The target was glutathione S-transferase U20 from Arabidopsis thaliana, and the site was a pocket lined largely with aromatic residues and bordered by polar, lysine-bearing loops and the target's C-terminal end.

Target sequence: MANLPILLDYWPSMFGMRARVALREKGVEFEYREEDFSNKSPLLLQSNPIHKKIPVLVHNGKPVCESLNVVQYVDEAWPEKNPFFPSDPYGRAQARFWADFVDKKFTDAQFKVWGKKGEEQEAGKKEFIEAVKILESELGDKPYFGGDSFGYVDISLITFSSWFQAYEKFGNFSIESESPKLIAWAKRCMEKESVSKSLPDSEKIVAYAAEYRKNNL

Starting design, a three-helix minibinder of 68 residues: EKRYLSDLPEDEKEEVRDFMKRFEDYAKENGVSEEELYDEFLDFLEKYLSPNLRDVALNLFNVYEGWR

Predicted structure:
């Protein structure tokens, strides 16, 4: 009897998208369950009682919380193809460093760009642009952050690209003008089915963000 | 059916915004942990915000925290 992993998720969440991409990269069939931040399910509250946040991957009745922890778990639980990390310790450490950089620089900054206004939004925009330029420098001439292979850092970052149009619209700037190589990288990643099936259409994200701003700002 | 800031008259919008700002300042000044944040918010809500506005403030908190 197959026990499909259950992914507790929220459709516009770039952190939930990381779990979707990781699972699809491994060819893992899973049960998707949509959550609502304002009406969290009993399973979510039971599975992540500390933070009560998505994504959560429930595998064999055991919950795995935090998006990058979920991505690492998926790599280890289904190790046979498309490894997310290089095999050497230094390469693994570097991958974790850059994924952590994405989280620490992008989580707060991107929310300020689309979910705030005034001085907070301007500060977030500056932080976001600085971070994108640093990441573009790390990408260099590589096709992916993982080198020739789409890997852990790519998974951590690509999900933000689903929001790029919203950031540009509400932040009034061009990401491509700031970081043209990063835009080219995002287009390359979208050619992968695991990515294109996991990220919602940008137009839906823009509509979501516009409605959020109307209702909450 | 959920209510949002956009559903409130302007004076009530200002009251909710002011309340949210005061909670953010309180949480920062008192080092409220991620684990304590929700319970601290509920306590603050009951003490300092008019009952008829609490659903709007709670909805705003939940959506904001979902994106943090």
């Amino acid at each position: 009897m197959a026990n499909l992993p259950i992914l507790l998720d929220y459709w516009p969440s770039m952190f939930g998208m990381r779990a979707r991409v990781a699972l699809r990269e491994k060819g893992v069939e899973f049960e998707y369950r949509e959550e609502d931040f304002s009406n969290k399910s009993p399973l979510l509250l039971q599975s992540n009682p500390i933070h009560k946040k998505i994504p959560v991957l429930v595998h064999n009745g055991k919950p795995v919380c935090e998006s990058l922890n979920v991505v690492q778990y998926v790599d280890e639980a289904w190790p046979e193809k498309n490894p997310f990390f290089p095999s050497d310790p230094y390469g693994r450490a570097q991958a974790r460093f850059w994924a952590d950089f994405v989280d620490k620089k992008f989580t707060d900054a991107q929310f300020k760009v689309w979910g705030k206004k005034g001085e907070e939004q301007e500060a977030g925009k500056k932080e976001f642009i600085e971070a994108v330029k640093i990441l573009e420098s790390e990408l260099g001439d590589k096709p992916y952050f993982g080198g020739d292979s789409f890997g852990y850092v790519d998974i951590s970052l690509i999900t933000f690209s689903s929001w790029f149009q919203a950031y540009e619209k509400f932040g009034n700037f061009s990401i491509e003008s700031e970081s043209p190589k990063l835009i080219a990288w995002a287009k390359r990643c979208m050619e992968k089915e695991s990515v294109s099936k996991s990220l919602p259409d940008s137009e839906k994200i823009v509509a979501y963000a516009a409605e959020y701003r109307k209702n909450n700002l | 059916e959920k209510r949002y800031l956009s559903d409130l008259p302007e004076d009530e919008k200002e009251e909710v915004r002011d309340f949210m700002k005061r909670f953010e300042d309180y949480a920062k000044e008192n080092g409220v942990s991620e684990e304590e944040l929700y319970d601290e918010f509920l306590d603050f809500l009951e003490k300092y915000l008019s009952p008829n506005l609490r659903d709007v403030a709670l909805n705003l908190f939940n959506v904001y925290e979902g994106w943090r």

All structures and changes in binding described here were computed predictions, with no laboratory measurement behind them. Each round mutated the running best binder, and its mutations were carried forward only where stated.

Round 1 tested E65→G + W67→F in helix 3. E65 had grazed target K53, while W67 sat in the pocket among target residues including Y10, M14, W114 and W163. The variant scored below the starting design. It could not be placed reliably on the target, leaving the cause unclear.

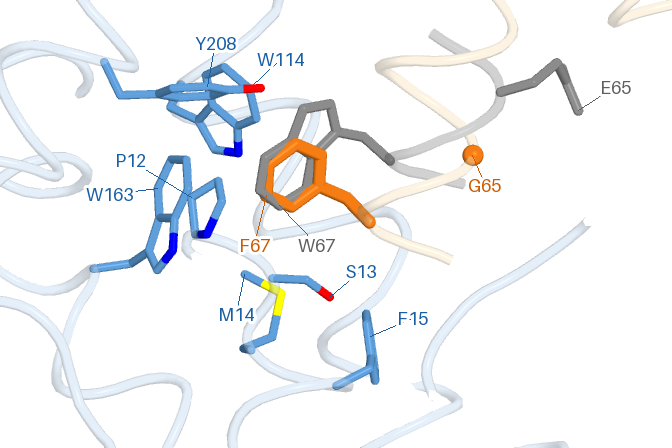
W67→F + E65→G near target M14, W114 and W163, with old side chains in gray, new ones in orange and target residues in blue. In every panel, a dashed line is a polar contact in that particular model; the text follows the consensus of the predictions, so the two can differ.

Round 2 combined Y64→W + E65→D + W67→M, changing the same two residues and Y64, which had rested against target F111 and K116. The result was a predicted gain, and this became the running best. W64 kept target F111, D65 formed a salt bridge with target K53, and M67 occupied the pocket, its backbone hydrogen-bonded to target Q110. Both charge pairing and a more adaptable pocket residue may have helped.

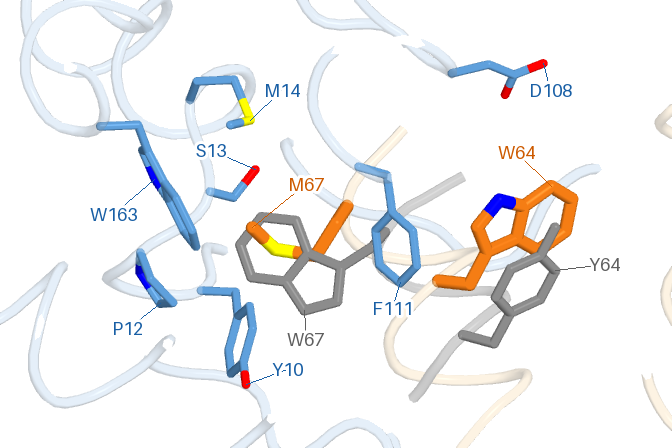
W67→M + Y64→W beside target Y10, M14, F111 and W163.

In round 3, M67→H replaced the methionine touching target Y10, S13, M14, W114 and W163. The predicted effect was negative. Histidine hydrogen-bonded to target Y208 but lost target Y10, S13 and M14, suggesting that a compact polar ring covered this largely nonpolar pocket less well.

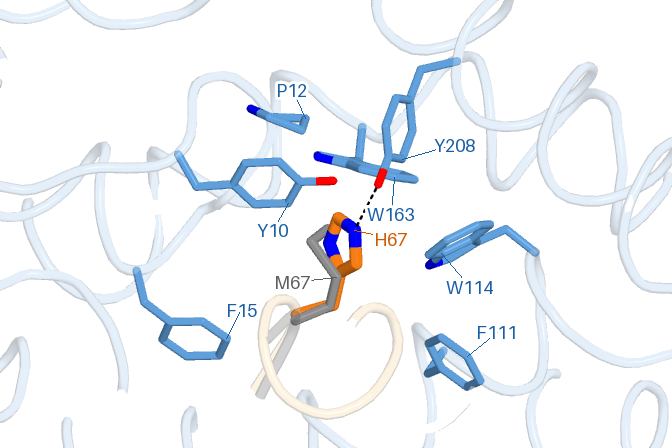
M67→H among target Y10, W114, W163 and Y208.

Round 4 introduced S6→D + E24→D + E34→S. S6, in the N-terminal loop, had shared a backbone hydrogen bond with target N215; E24 in helix 1 lay near target E120; and E34 in helix 2 brushed target H51 and K53. A large predicted loss followed, with no dependable model of the complex to explain it.

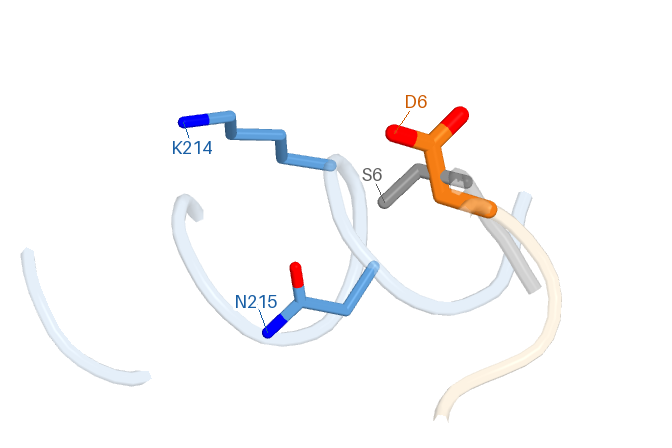
S6→D beside target K214 and N215.

Round 5 made K2→T + N62→L + W64→I. K2 had formed a salt bridge with target D36, N62 grazed target F37, and W64 lay against target F111. The set was predicted to weaken binding. L62 reached target K40 and L45, and I64 retained target F111, but the salt bridges to target D36 and K53 disappeared, perhaps outweighing the new packing.

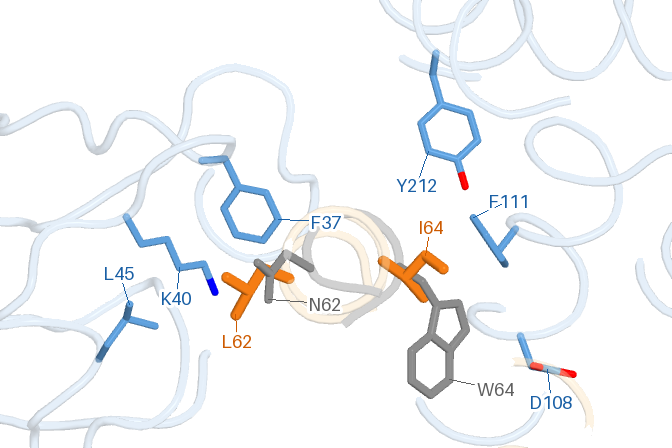
N62→L + W64→I near target F37, K40, L45 and F111.

Round 6 applied S6→H + L60→N + W64→F to residues touching target N215, N216 and F111, respectively. The variant scored far below the running best. Its placement was uncertain, and no single mutation could be blamed.

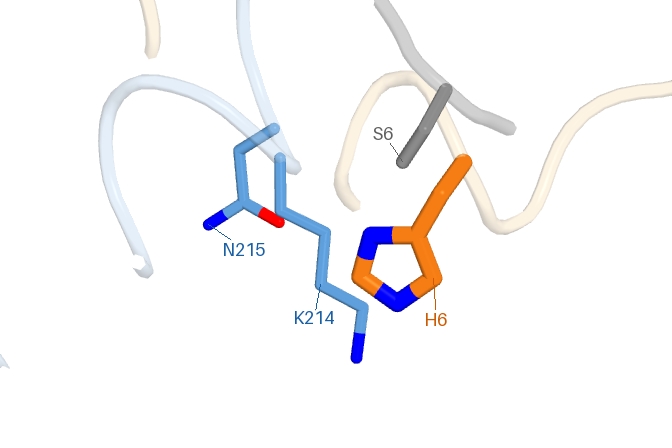
S6→H next to target K214 and N215.

In round 7, W64→Y + M67→W restored the starting residues against target F111 and in the pocket, keeping D65. This was predicted to destabilize the complex. W67 regained its broad contacts, but D65 lost its salt bridge to target K53, so the bulky ring may have displaced the end of helix 3.

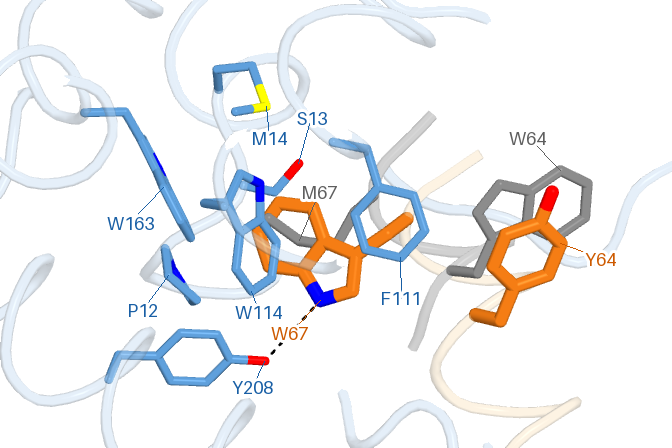
M67→W + W64→Y among target F111, W114, W163 and Y208.

Round 8 tested R17→M in helix 1, where arginine had hydrogen-bonded to the backbone of target L217 while lying near the like charge of target K117. The outcome was a predicted loss. Methionine made no lasting contact, and the backbone bonds from L5 and S6 to target N215 vanished, suggesting that arginine had helped align the binder's loop with the target's tail.

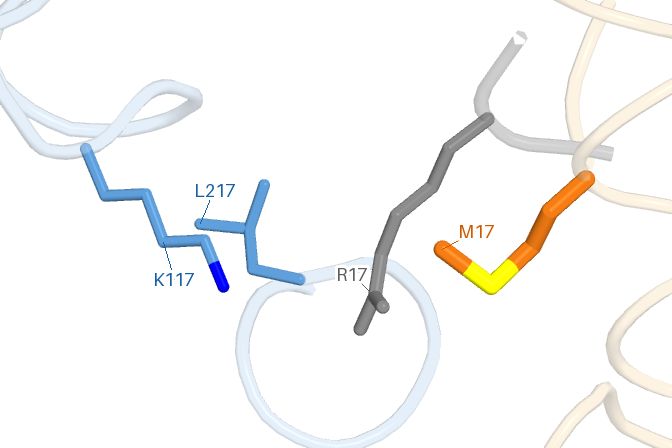
R17→M near target K117 and L217.

Round 9 made N59→D at a helix 3 position without a steady target partner. The predicted effect was positive, and the mutation was kept. D59 only brushed target S38, while M67 added contact with target F111; these small changes did not clearly explain the result.

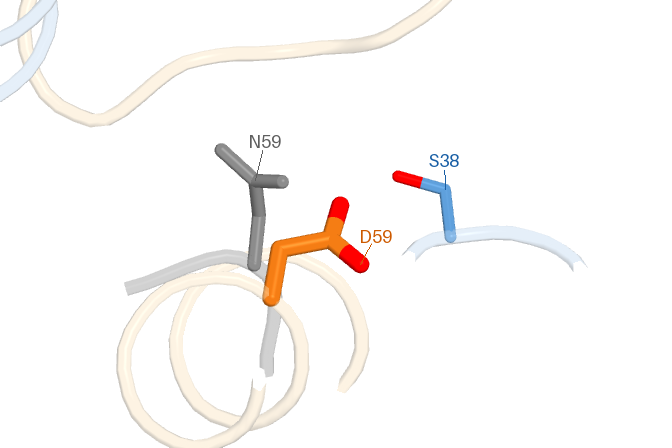
N59→D beside target S38.

Round 10 combined E34→Y + N62→M + G66→V. The old contacts were all light: E34 with target H51 and K53, N62 with target F37 and K40, and G66 with target S13 and F37. The variant scored about level with the running best and was not kept. Y34 packed against target H51 and E66, M62 against target K40, and V66 against target Y10 and F37. Losses elsewhere, including Y38's contact with target K52, may have offset these additions.

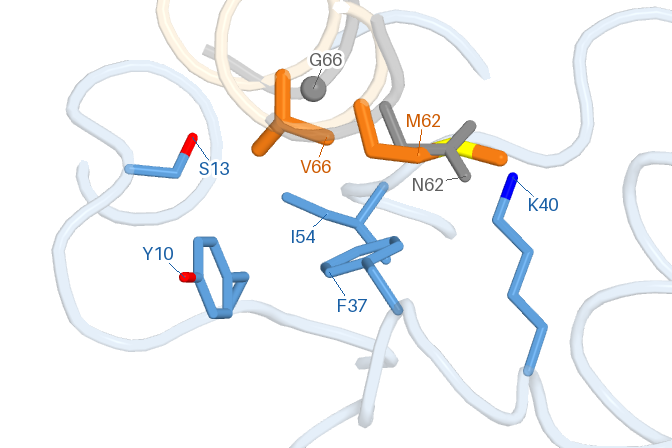
G66→V + N62→M near target Y10, F37 and K40.

In round 11, D65→E lengthened the side chain paired with target K53. It was predicted to weaken binding greatly. Glutamate still touched target K53 but formed its salt bridge with target K40, and M67 lost target F111. Since the charge was unchanged, aspartate's shorter reach probably mattered.

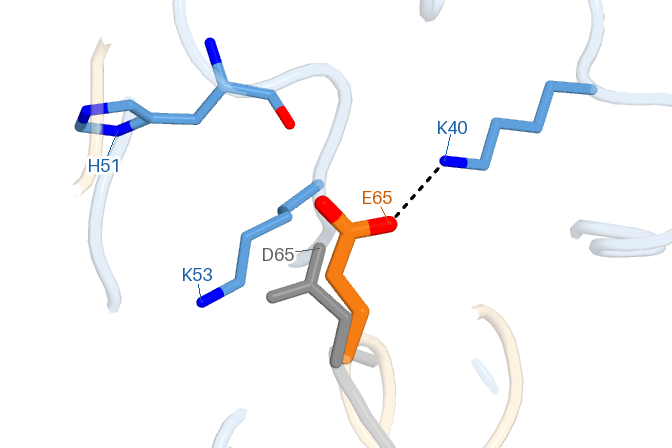
D65→E among target K40, H51 and K53.

Round 12 introduced N52→D + G66→F. N52 had no steady target contact, and G66 lightly touched target S13 and F37. Predicted to strengthen binding, both mutations entered the running best. D52 still had no steady partner, whereas F66 nestled among target Y10, E35, F37, K40, K53 and I54. Filling the space left by glycine was the likelier cause, although neither mutation was tested alone.

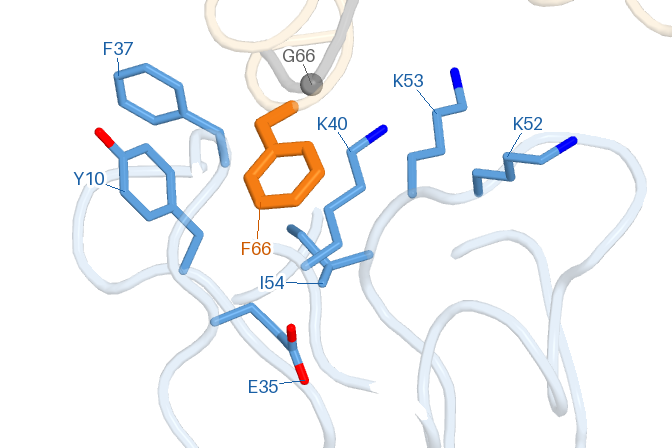
G66→F among target Y10, F37, K40, K53 and I54.

Round 13 tested M67→W alone, replacing the methionine enclosed by target Y10, P12, S13, M14, F111, W114 and W163. The predicted effect was strongly negative. Tryptophan hydrogen-bonded to target Y208, but the binder shifted and lost hydrogen bonds from K2 to target S38 and from S6 to target N215. The pocket apparently accepted the large ring only at a cost elsewhere.

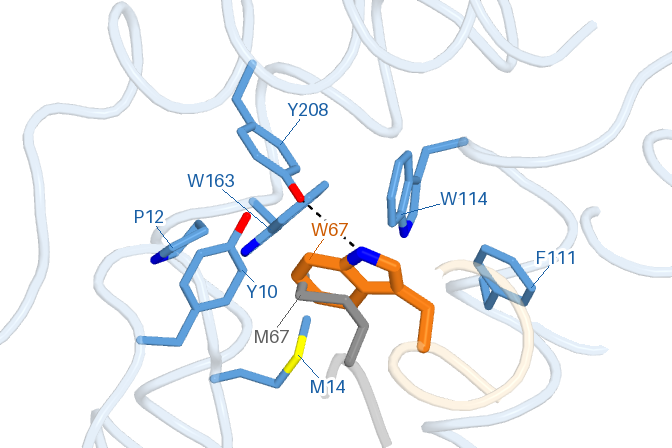
M67→W among target Y10, W114, W163 and Y208.

Round 14 made V63→I + F66→G. V63 had touched target F37 and Y212, and F66 filled the space beside target Y10 and I54. The pair scored below the running best. I63 kept only target Y212 and glycine made just glancing contacts, consistent with a useful role for the phenyl ring.

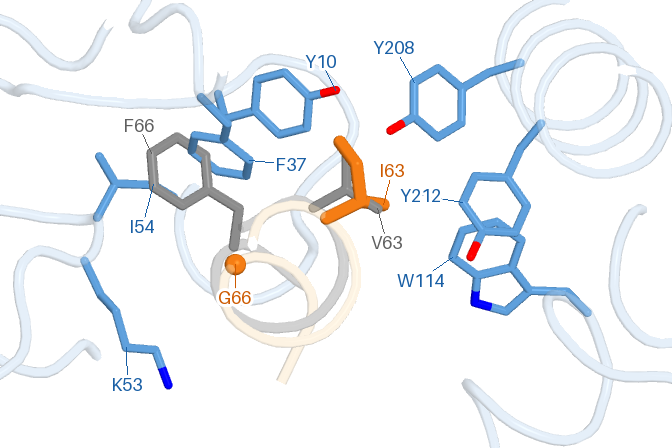
F66→G + V63→I near target Y10, F37, I54 and Y212.

In round 15, L5→T altered a loop residue that lay against target N216 and shared a backbone hydrogen bond with target N215. The predicted loss was large. Threonine kept both interactions, so local contacts offered no explanation, although Y38 and D39 in helix 2 parted from target K52.

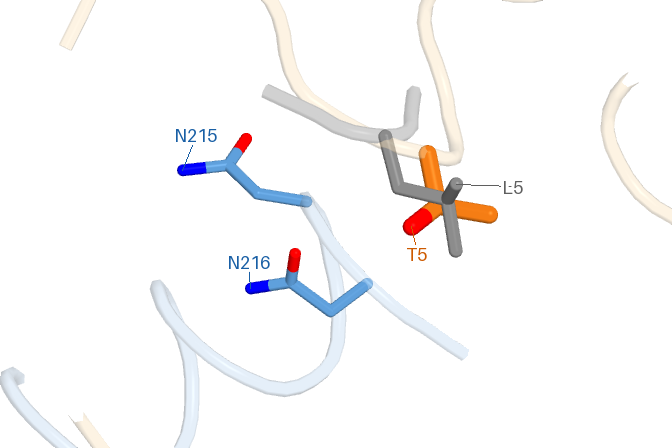
L5→T beside target N215 and N216.

Round 16 applied W64→N + M67→L to the residues resting on target F111 and filling the pocket. The pair was predicted to destabilize the complex severely. N64 kept target F111 and hydrogen-bonded to target Y212, while L67 reached target Y208 but lost target M14 and F111. Branched leucine may have fitted less well, or the aromatic surface of W64 may have been missed.

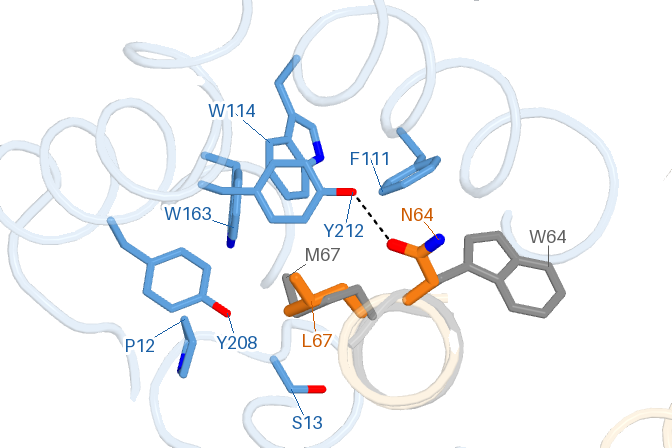
M67→L + W64→N near target F111, W114, Y208 and Y212.

Round 17 combined D59→W + R68→E. By then D59 touched target F37 and hydrogen-bonded to target S38, and R68 lay near the like charge of target K53. The variant scored far below the running best. No reliable binding arrangement emerged, so crowding by tryptophan remained only a guess.

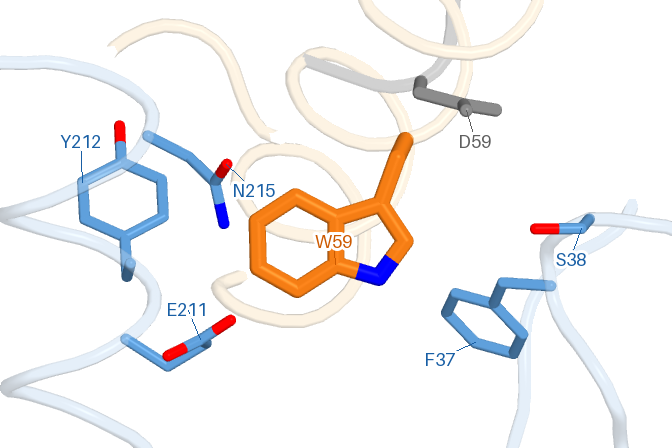
D59→W near target F37, S38 and Y212.

The best design overall came from round 12 and carried N52→D + N59→D + Y64→W + E65→D + G66→F + W67→M. It scored far above the start, with a confidently predicted interface.

Final sequence: EKRYLSDLPEDEKEEVRDFMKRFEDYAKENGVSEEELYDEFLDFLEKYLSPDLRDVALDLFNVWDFMR

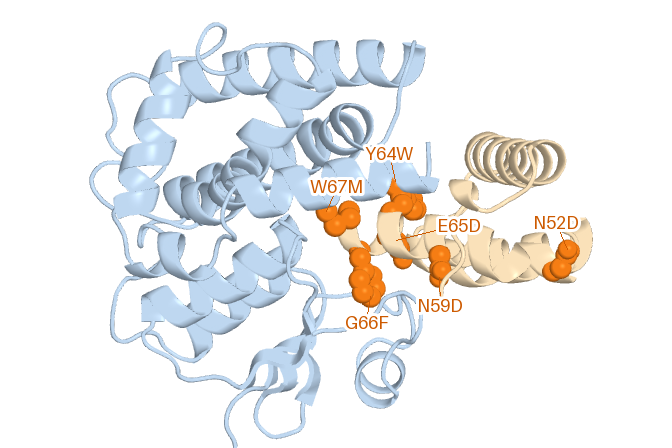
The final complex, with the target in pale blue, the binder in pale orange and side chains that differ from the start as orange spheres.

Taken together, the predictions favored an interface carried by the end of binder helix 3: flexible, nonpolar methionine at 67 in the aromatic pocket, short acidic aspartate at 65 against target K53, and aspartate at 59 beside target S38. Phenylalanine at 66, against target Y10 and F37, and tryptophan at 64, on target F111, were also favored, though only in combination with other mutations. At the target's tail, the predictions supported keeping binder L5 and R17, along with the loop's backbone bonds to target N215. They disfavored histidine or tryptophan at binder position 67, glutamate at 65, and new contacts that came at the expense of existing ones.